# Side-chain swaps in an antibody against a SET domain methyltransferase

The target was a SET domain-containing protein-lysine N-methyltransferase from a Methylobacteriaceae bacterium. Its binding site combined helices, strands and loops, with nonpolar side chains lying among charged ones. The binder was an antibody Fv, with heavy and light chains each numbered sequentially. No design was made or assayed, so all structures and outcomes here are computed.

Target: MQNSKNRIETDDFRGPVLGRTRVGRVANKGRGLIAAERIVAGEVIEQNLCLVLDLEEGRAIAATRLRHYVYLWEEAAAGDMLALAMGNLSFCNHSSRPNAKIELDKDRALVGLRAAQNIEAGAEVTIDYDYPLEFTVHE

Starting antibody: VH: EVQLQQSGPELEKPGASVKISCMASGYTSSKIVFNWVKQSNGKSLEWIGNIAKLLSVARYNQKFKDKATLTVDKSSSTAYMQLKSLTSEDSAVYYCARLEVDGKEYEAMDYWGQGTSVTVSS VL: DIVMTQSPATLSVTPGDRVSLSCRASQSDEYNFHWYQQKSHESPRLLIKYTYPVDIPSRFSGSGSGSDFTLSINSVEPEDVGVYYCQNSYGGIVTFGSGTKLEIK

This is the structural model for those sequences.
């Protein structure tokens, strides 16, 4: 019988999808998110836990390089709330012709990427930074 | 086609304040960052600071912290720089420039406004 | 404070000449070296991010690593006249070099 203080509870599990990406060098962009395998349109590329920053925390990091590595979590009149995604997600670069989109799971505090088209192994995964982050469609 | 349009030339007296605008049009990101650069004597470039639209938070070169105030209007994608307590040393051309959006790790300025001339009479 | 050393201050050349412009920073985030061209009566224009050209003629190239970077023009054209600036970013602070004026004899 394991000591309960040292046991990892399974319901604290991180997001459901990892291992399909790597961080690599992209010409003319620095580091970026790279598909480690072929990904079919409509599949989840990566999904992981995030830290949702309160307004004071968001303003503090906005004065630093960290402002480039967070996602918009929620727009509000008092100020926008931001999220720092775990894993490789924070290295995803912008493209005006993206091959992926952001999906948020507010209930489980997850940030995810979904393929908008087929993505070959070794290709950069990109998003449009201006895509609606609270896009929810009941299907 | 991204464009940055700055407000027109300013002629001011010592001790006055001036406010320069920079409006982004064309494709603009919610993460747009406006940089401000001073050009003295037609050559010397100095970075004043920048401001991010998303958070309306400015970062300043320490030299300009007490001289310049940066603000942004999120609804119009317009950045403003106010220069206070003007002296003849503030006479220069002031540029706004957008931080590039394609990569996260480069702080390169890929589009520049046309510049705003500020002249402080002696 | 970051000290940027850009040299030479002026290059007077003949069309077709090969030239090199040098830039060194006292401290560096090596990926945040960039080059700009400013022609007379124009705003600066980004030429090179780090070592990568940004939609410019192939005669321009960037090289370097660490805190030392070079802009090269392998065959100067008359339209290349202008002032060239390097830029460094370190600790969130942007610093420009003093500029190299390229002119035709």
């Amino acid at each position: 019988m394991q000591n309960s203080k040292n046991r990892i509870e399974t319901d604290d599990f991180r997001g459901p999808v990892l291992g399909r990406t790597r961080v690599g060098r992209v010409a003319n962009k620095g580091r970026g998110l790279i598909a480690a395998e072929r990904i079919v349109a409509g599949e989840v590329i990566e999904q992981n836990l995030c830290l949702v920053l309160d307004l004071e925390e968001g303003r503090a990091i906005a004065a630093t390089r960290l402002r480039h590595y967070v996602y918009l979590w929620e727009e509000a009149a008092a100020g926008d709330m931001l999220a720092l995604a775990m894993g490789n997600l924070s290295f995803c670069n912008h493209s005006s012709r993206p091959n992926a989109k952001i999906e948020l799971d507010k209930d489980r505090a997850l940030v995810g990427l979904r393929a908008a088209q087929n993505i070959e192994a070794g290709a950069e995964v990109t998003i449009d930074y201006d895509y609606p982050l609270e896009f929810t469609v009941h299907e | 086609e991204v464009q940055l349009q700055q407000s027109g030339p300013e002629l001011e007296k010592p001790g006055a304040s001036v406010k320069i605008s920079c409006m982004a049009s064309g494709y603009t990101s919610s993460k747009i960052v406006f940089n401000w650069v001073k050009q003295s004597n037609g050559k010397s470039l100095e970075w004043i600071g920048n401001i991010a639209k998303l958070l309306s938070v400015a970062r300043y070169n320490q030299k300009f912290k007490d001289k310049a105030t940066l603000t942004v209007d999120k609804s119009s994608s317009t950045a403003y720089m106010q220069l206070k307590s003007l002296t003849s040393e503030d006479s220069a051309v002031y540029y706004c420039a957008r931080l590039e959006v394609d990569g996260k790790e480069y702080e390169a300025m890929d589009y520049w406004g046309q510049g705003t001339s500020v002249t402080v009479s002696s | 404070d970051i000290v940027m050393t850009q040299s030479p201050a002026t290059l007077s050349v003949t069309p077709g000449d090969r030239v090199s412009l040098s830039c060194r920073a006292s401290q560096s985030d090596e990926y945040n070296f960039h080059w700009y061209q400013q022609k007379s009566h124009e705003s600066p224009r980004l030429l090179i991010k780090y070592t990568y050209p940004v939609d410019i003629p192939s005669r321009f190239s960037g090289s370097g690593s660490g805190s030392d970077f070079t802009l090269s023009i392998n065959s100067v054209e008359p339209e290349d006249v202008g002032v060239y600036y390097c830029q460094n970013s370190y600790g969130g602070i942007v610093t420009f070099g003093s500029g190299t004026k390229l002119e035709i004899k």

At the start, heavy CDR-H1 lay against target H94, Y129 and D130, and CDR-H2 covered the helix around target A62. CDR-H3 reached target R31, H68 and Y69, while the light chain met target R25 and N28. Each trial was compared with the best design up to that point, called the reference.

## Trial 1: heavy S29L

Heavy S29L had a predicted affinity similar to the reference. In CDR-H1, serine had only grazed target Y129 and D130, whereas leucine packed against both and against target H94. Heavy K104 lost its packing on target Y129, however, which may have offset the gain. The swap was not kept.

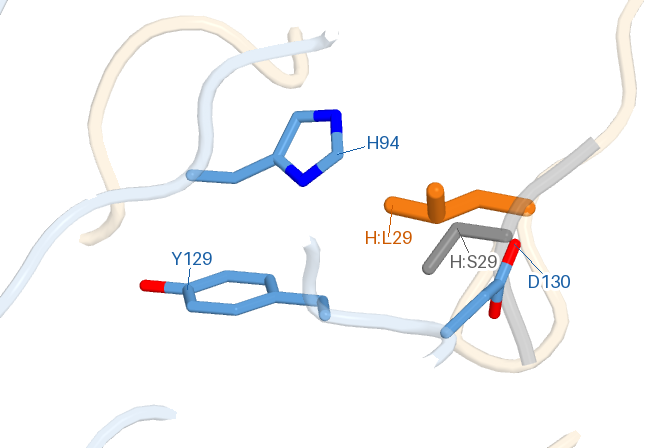
Heavy S29L beside target H94, Y129 and D130, with the old side chain gray, the new one orange and target residues blue. Only one of the repeated predictions is pictured each time, with dashes for its possible hydrogen bonds; some don't hold up in repeat predictions, and the text doesn't count them.

## Trial 2: heavy K104S

Heavy K104S was likely neutral for binding. This CDR-H3 lysine had hydrogen-bonded to the backbone of target H68, S90 and C92 and packed on target H68, Y69 and Y129. Serine instead bonded to the backbone of target N28 and touched target K29. New contacts between heavy K31 and target R67 perhaps helped compensate. Lysine stayed.

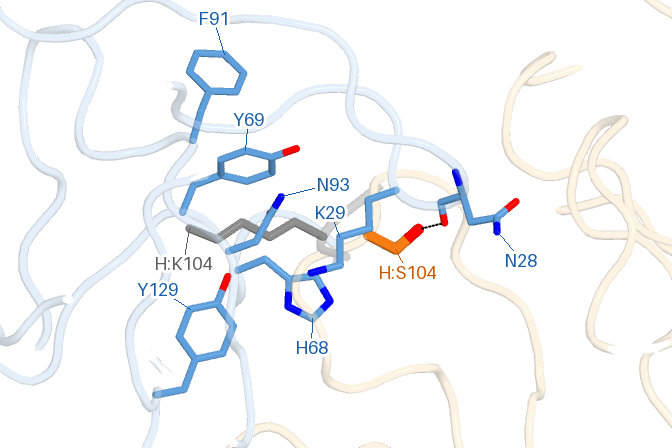
Heavy K104S with target N28, K29, H68, Y69, F91, N93 and Y129.

## Trial 3: heavy L55W

The heavy L55W variant showed poorer predicted binding. Leucine in CDR-H2 had rested on target G58 and L82. Tryptophan kept target L82 and reached target A62, R67 and V70, but heavy K31 lost its hydrogen bond to the backbone of target V70. The large ring may have crowded that neighbor, and leucine was retained.

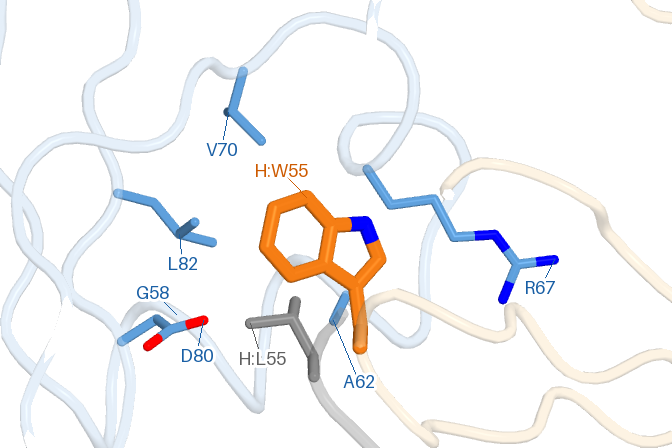
Heavy L55W with target G58, A62, R67, V70, D80 and L82.

## Trial 4: light Y52D

The computed affinity of light Y52D came out even with the reference. The CDR-L2 tyrosine had packed on target A27 and N28. Aspartate still touched target N28, bonded to its backbone and formed a salt bridge with target R25. Light Y31 lost its own hold on that arginine, suggesting that one partner had simply replaced another. The swap was set aside.

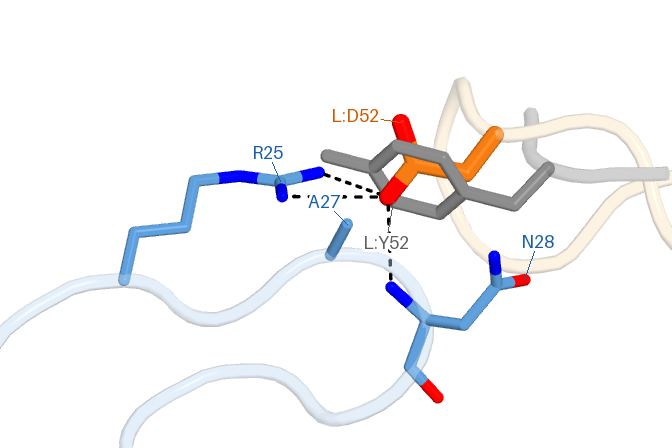
Light Y52D with target R25, A27 and N28.

## Trial 5: light Y52T

Light Y52T was predicted to bind about as strongly as the reference. The smaller threonine touched target N28 but not A27, and light Y31 lost its hydrogen bond to target R25. Neither contact appeared essential, and the reference stood.

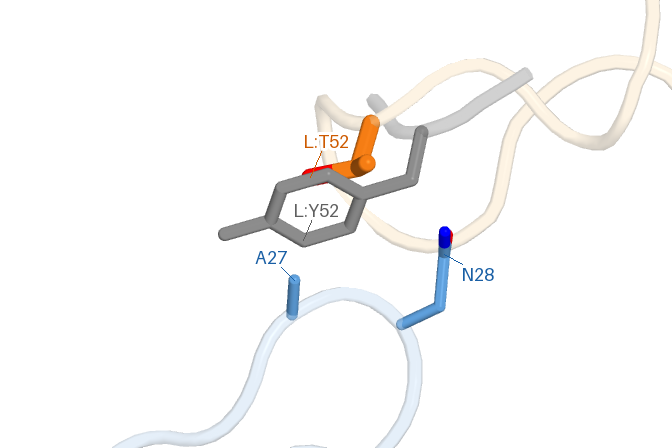
Light Y52T with target A27 and N28.

## Trial 6: light Y52W

For light Y52W, modelled affinity was similar to the reference. Tryptophan packed on target A27 and N28 just as tyrosine had, and was not adopted. With acidic, small and bulky replacements all tolerated, this position seemed to demand little.

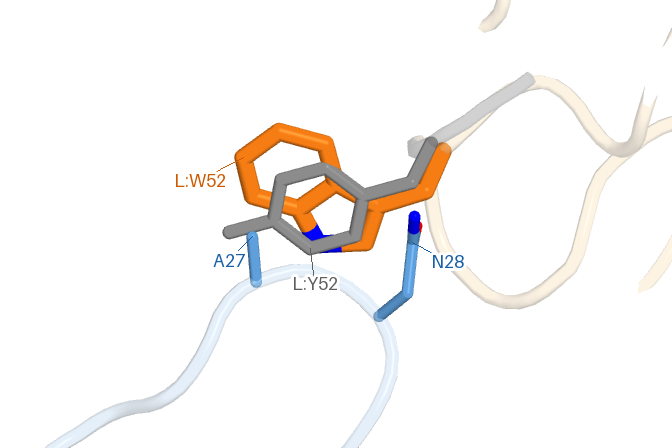
Light Y52W with target A27 and N28.

## Trial 7: heavy D102E

Heavy D102E was likely beneficial for binding. Aspartate in CDR-H3 had brushed target K29, N93 and H94, and the longer glutamate added only a faint contact with target S96. Elsewhere, heavy K31 bonded to the backbone of target R67, while heavy A52 and L54 packed on target A63 and A62, respectively. The benefit may therefore have come from the overall seating of the loops. This variant became the reference.

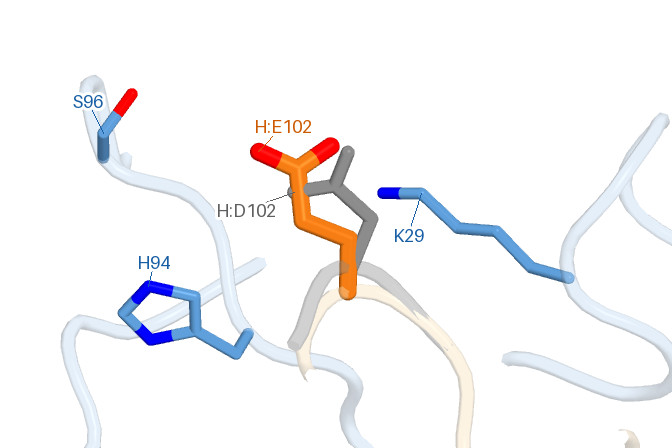
Heavy D102E with target K29, H94 and S96.

## Trial 8: heavy N50L

The heavy N50L variant showed better predicted binding. Both asparagine and leucine merely grazed target A63, so the contacts did not explain the gain. A nonpolar side chain might have suited the base of CDR-H2, since burying an unpaired amide is costly. The swap was carried forward alongside heavy D102E.

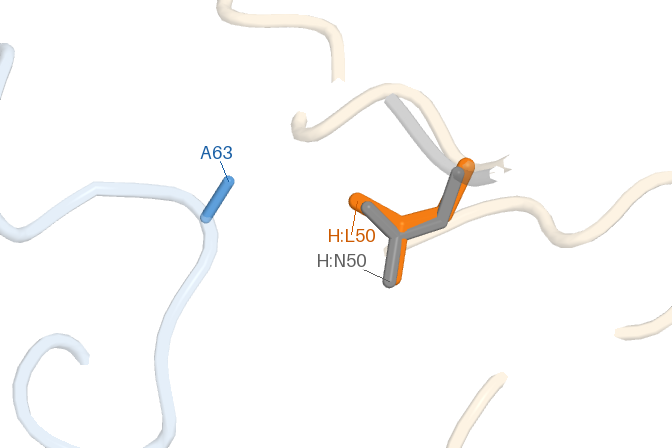
Heavy N50L with target A63.

## Trial 9: heavy L99I

The predicted affinity of heavy L99I came out level with the reference. Either isomer made only glancing contact with target R67 from CDR-H3, so moving the branch point probably mattered little. Leucine stayed.

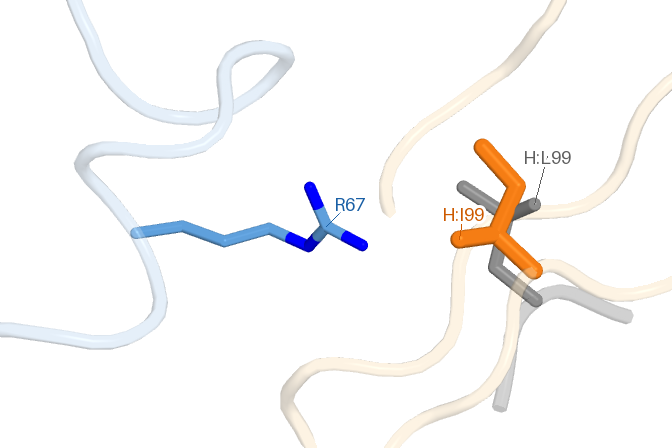
Heavy L99I with target R67.

## Trial 10: heavy L54K

Heavy L54K was predicted to bind far less strongly. This CDR-H2 leucine had packed on target A62, R67 and L82. Lysine only skimmed target A62, L72, D80 and L82, forming no salt bridge with the aspartate, and heavy K31 lost its contacts with target R67. An unpaired positive charge probably fitted poorly on a largely nonpolar patch beside an arginine. The swap was dropped.

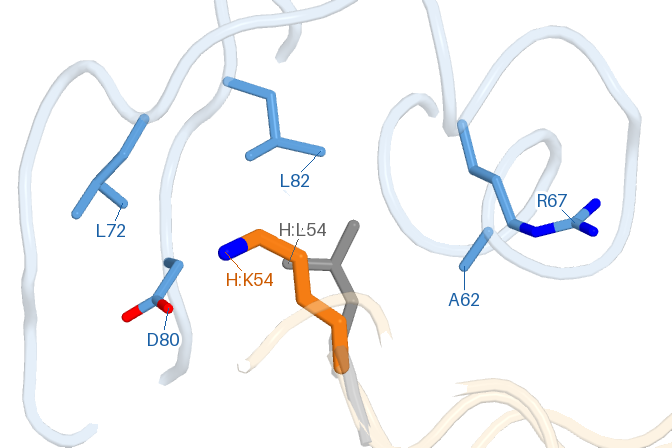
Heavy L54K with target A62, R67, L72, D80 and L82.

## Trial 11: heavy S30D/L50I/L55F/E107D

Heavy S30D/L50I/L55F/E107D had lower predicted affinity than the reference. Heavy D30 lost serine's side-chain hydrogen bond to target D130 and placed a negative charge near target D80 and D130. Heavy I50 packed on target A63, and heavy F55 covered much the same surface as leucine, trading target D80 for L82. Heavy D107 kept its bonds to target R67 and H68 but no longer packed on target R65. Charge repulsion was a plausible cause, though no swap was isolated. None was kept.

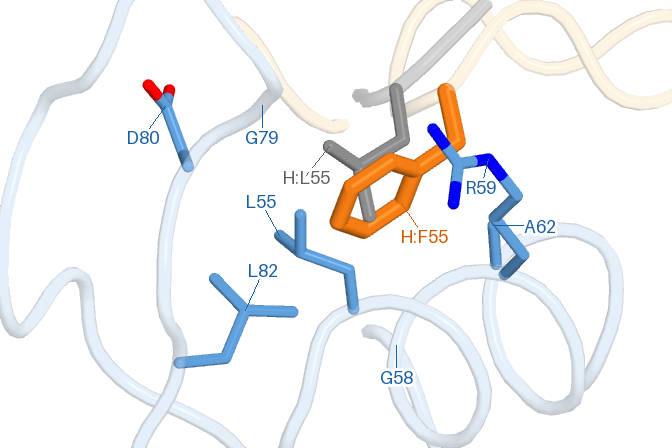
Heavy L55F with target L55, G58, R59, A62, G79, D80 and L82.

## Trial 12: heavy S29L/A52F/G103D and light Y52F

Heavy S29L/A52F/G103D with light Y52F was likely beneficial for binding. Heavy L29 exchanged a hydrogen bond to target D130 for packing on target H94 and D130. Heavy F52 lay against target A62 and R67, where alanine had touched target A63. Heavy D103 packed on target K29 and bonded to the backbone of target G30, firmer contacts than glycine had made. Light F52 settled onto target N28, although heavy K31 lost target R67.

Closer packing may have explained the gain, but no single swap could be credited, and heavy S29L alone had been neutral in an earlier reference. All four were carried forward.

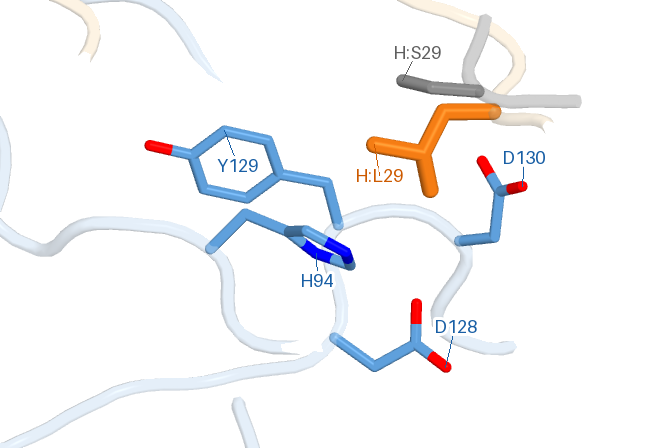
Heavy S29L with target H94, D128, Y129 and D130.

## Trial 13: heavy V57I/R59P/L99I/D103Y

The heavy V57I/R59P/L99I/D103Y variant showed much poorer predicted binding. Heavy I57 kept target R59 and A62 but lost A63. Heavy P59 touched target A63 without arginine's hydrogen bond to its backbone, and heavy I99 remained peripheral. Heavy Y103 packed on target K29 and N93 but gave up the bond to target G30. The lost hydrogen bonds, or proline's constraint on the backbone, could have been responsible. The reference stood.

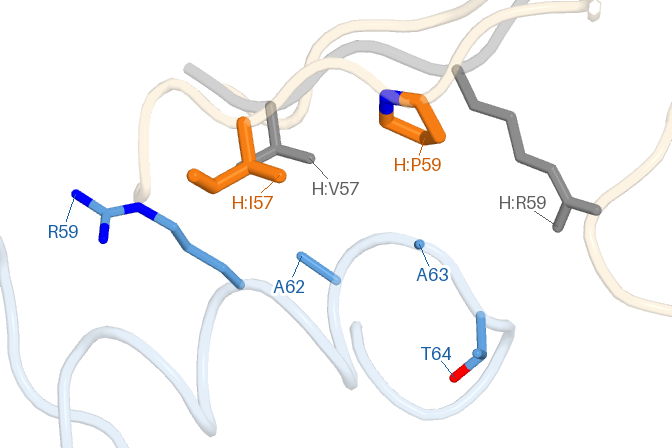
Heavy V57I/R59P with target R59, A62, A63 and T64.

## Trial 14: heavy L50N/F52P/E107D and light Y31D

The computed affinity of heavy L50N/F52P/E107D with light Y31D came out far behind. Heavy L50 and F52 had both packed on target R67, but asparagine made no lasting contact and proline only brushed target A62. Heavy D107 kept its bonds to target R67 and H68 while losing packing on the histidine. Light D31 gained a salt bridge to target R25, where tyrosine had no stable contact. That gain was probably outweighed by lost CDR-H2 packing, though the effects could not be separated. The set was dropped.

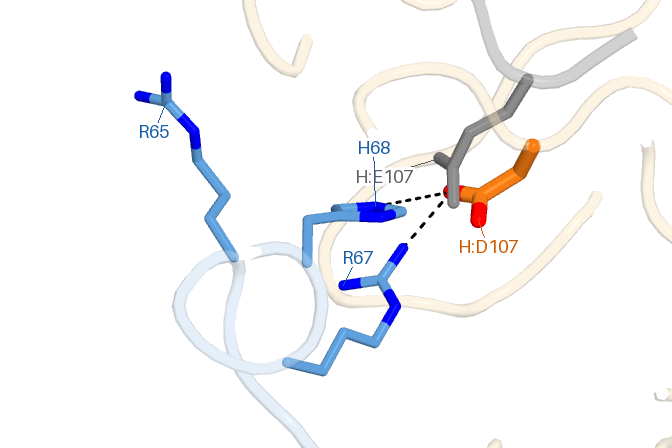
Heavy E107D with target R65, R67 and H68.

## Trial 15: heavy L54M

Heavy L54M was expected to bind about as strongly as the reference. Leucine by now packed on target L72, and methionine did likewise, while heavy Y106 gained a hydrogen bond to target R25. Unlike lysine, methionine preserved the position's nonpolar character, which probably explained its tolerance. Leucine was retained.

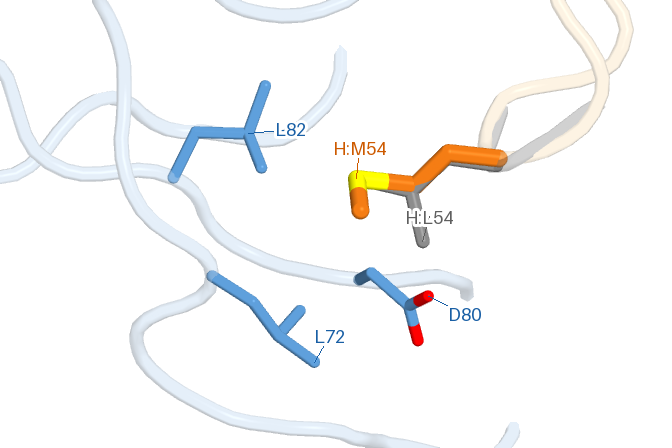
Heavy L54M with target L72, D80 and L82.

## The resulting design

The best design came from trial 12 and carried heavy S29L/N50L/A52F/D102E/G103D and light Y52F. It was predicted to bind far better than the starting antibody, with a confidently modelled interface.

Final antibody: VH: EVQLQQSGPELEKPGASVKISCMASGYTLSKIVFNWVKQSNGKSLEWIGLIFKLLSVARYNQKFKDKATLTVDKSSSTAYMQLKSLTSEDSAVYYCARLEVEDKEYEAMDYWGQGTSVTVSS VL: DIVMTQSPATLSVTPGDRVSLSCRASQSDEYNFHWYQQKSHESPRLLIKYTFPVDIPSRFSGSGSGSDFTLSINSVEPEDVGVYYCQNSYGGIVTFGSGTKLEIK

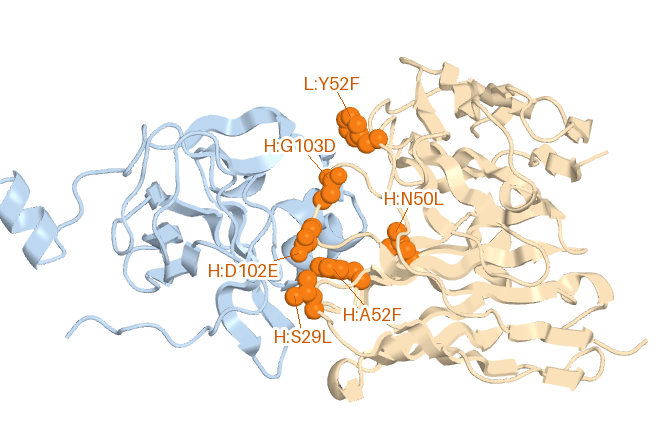
The final complex, with the target pale blue, the binder pale orange and side chains that differ from the start as orange spheres.

## What the target wants from a binder

The predictions favored a heavy-chain interface with a nonpolar CDR-H2. Heavy L50, F52, L54, L55 and V57 together covered target A62, A63, L72, L82 and the side chain of R67. Leucine or methionine suited heavy 54, and leucine suited heavy 55 better than tryptophan.

In CDR-H3, the favored design placed acidic side chains at polar partners: heavy E102 at target S96, heavy D103 at target K29 and G30, heavy E105 at target R31, and heavy E107 at target R67 and H68. In CDR-H1, heavy Y27 and L29 packed on target H94, while uncharged heavy S30 bonded to target D130. Light 52 accepted varied chemistry, and heavy K104 could become serine despite its many contacts.

The clearest swaps to avoid were lysine at heavy 54 and tryptophan at heavy 55. With less certainty, because they appeared only in combinations, the predictions also disfavored aspartate at heavy 30, proline at heavy 52 or 59, and tyrosine at heavy 103.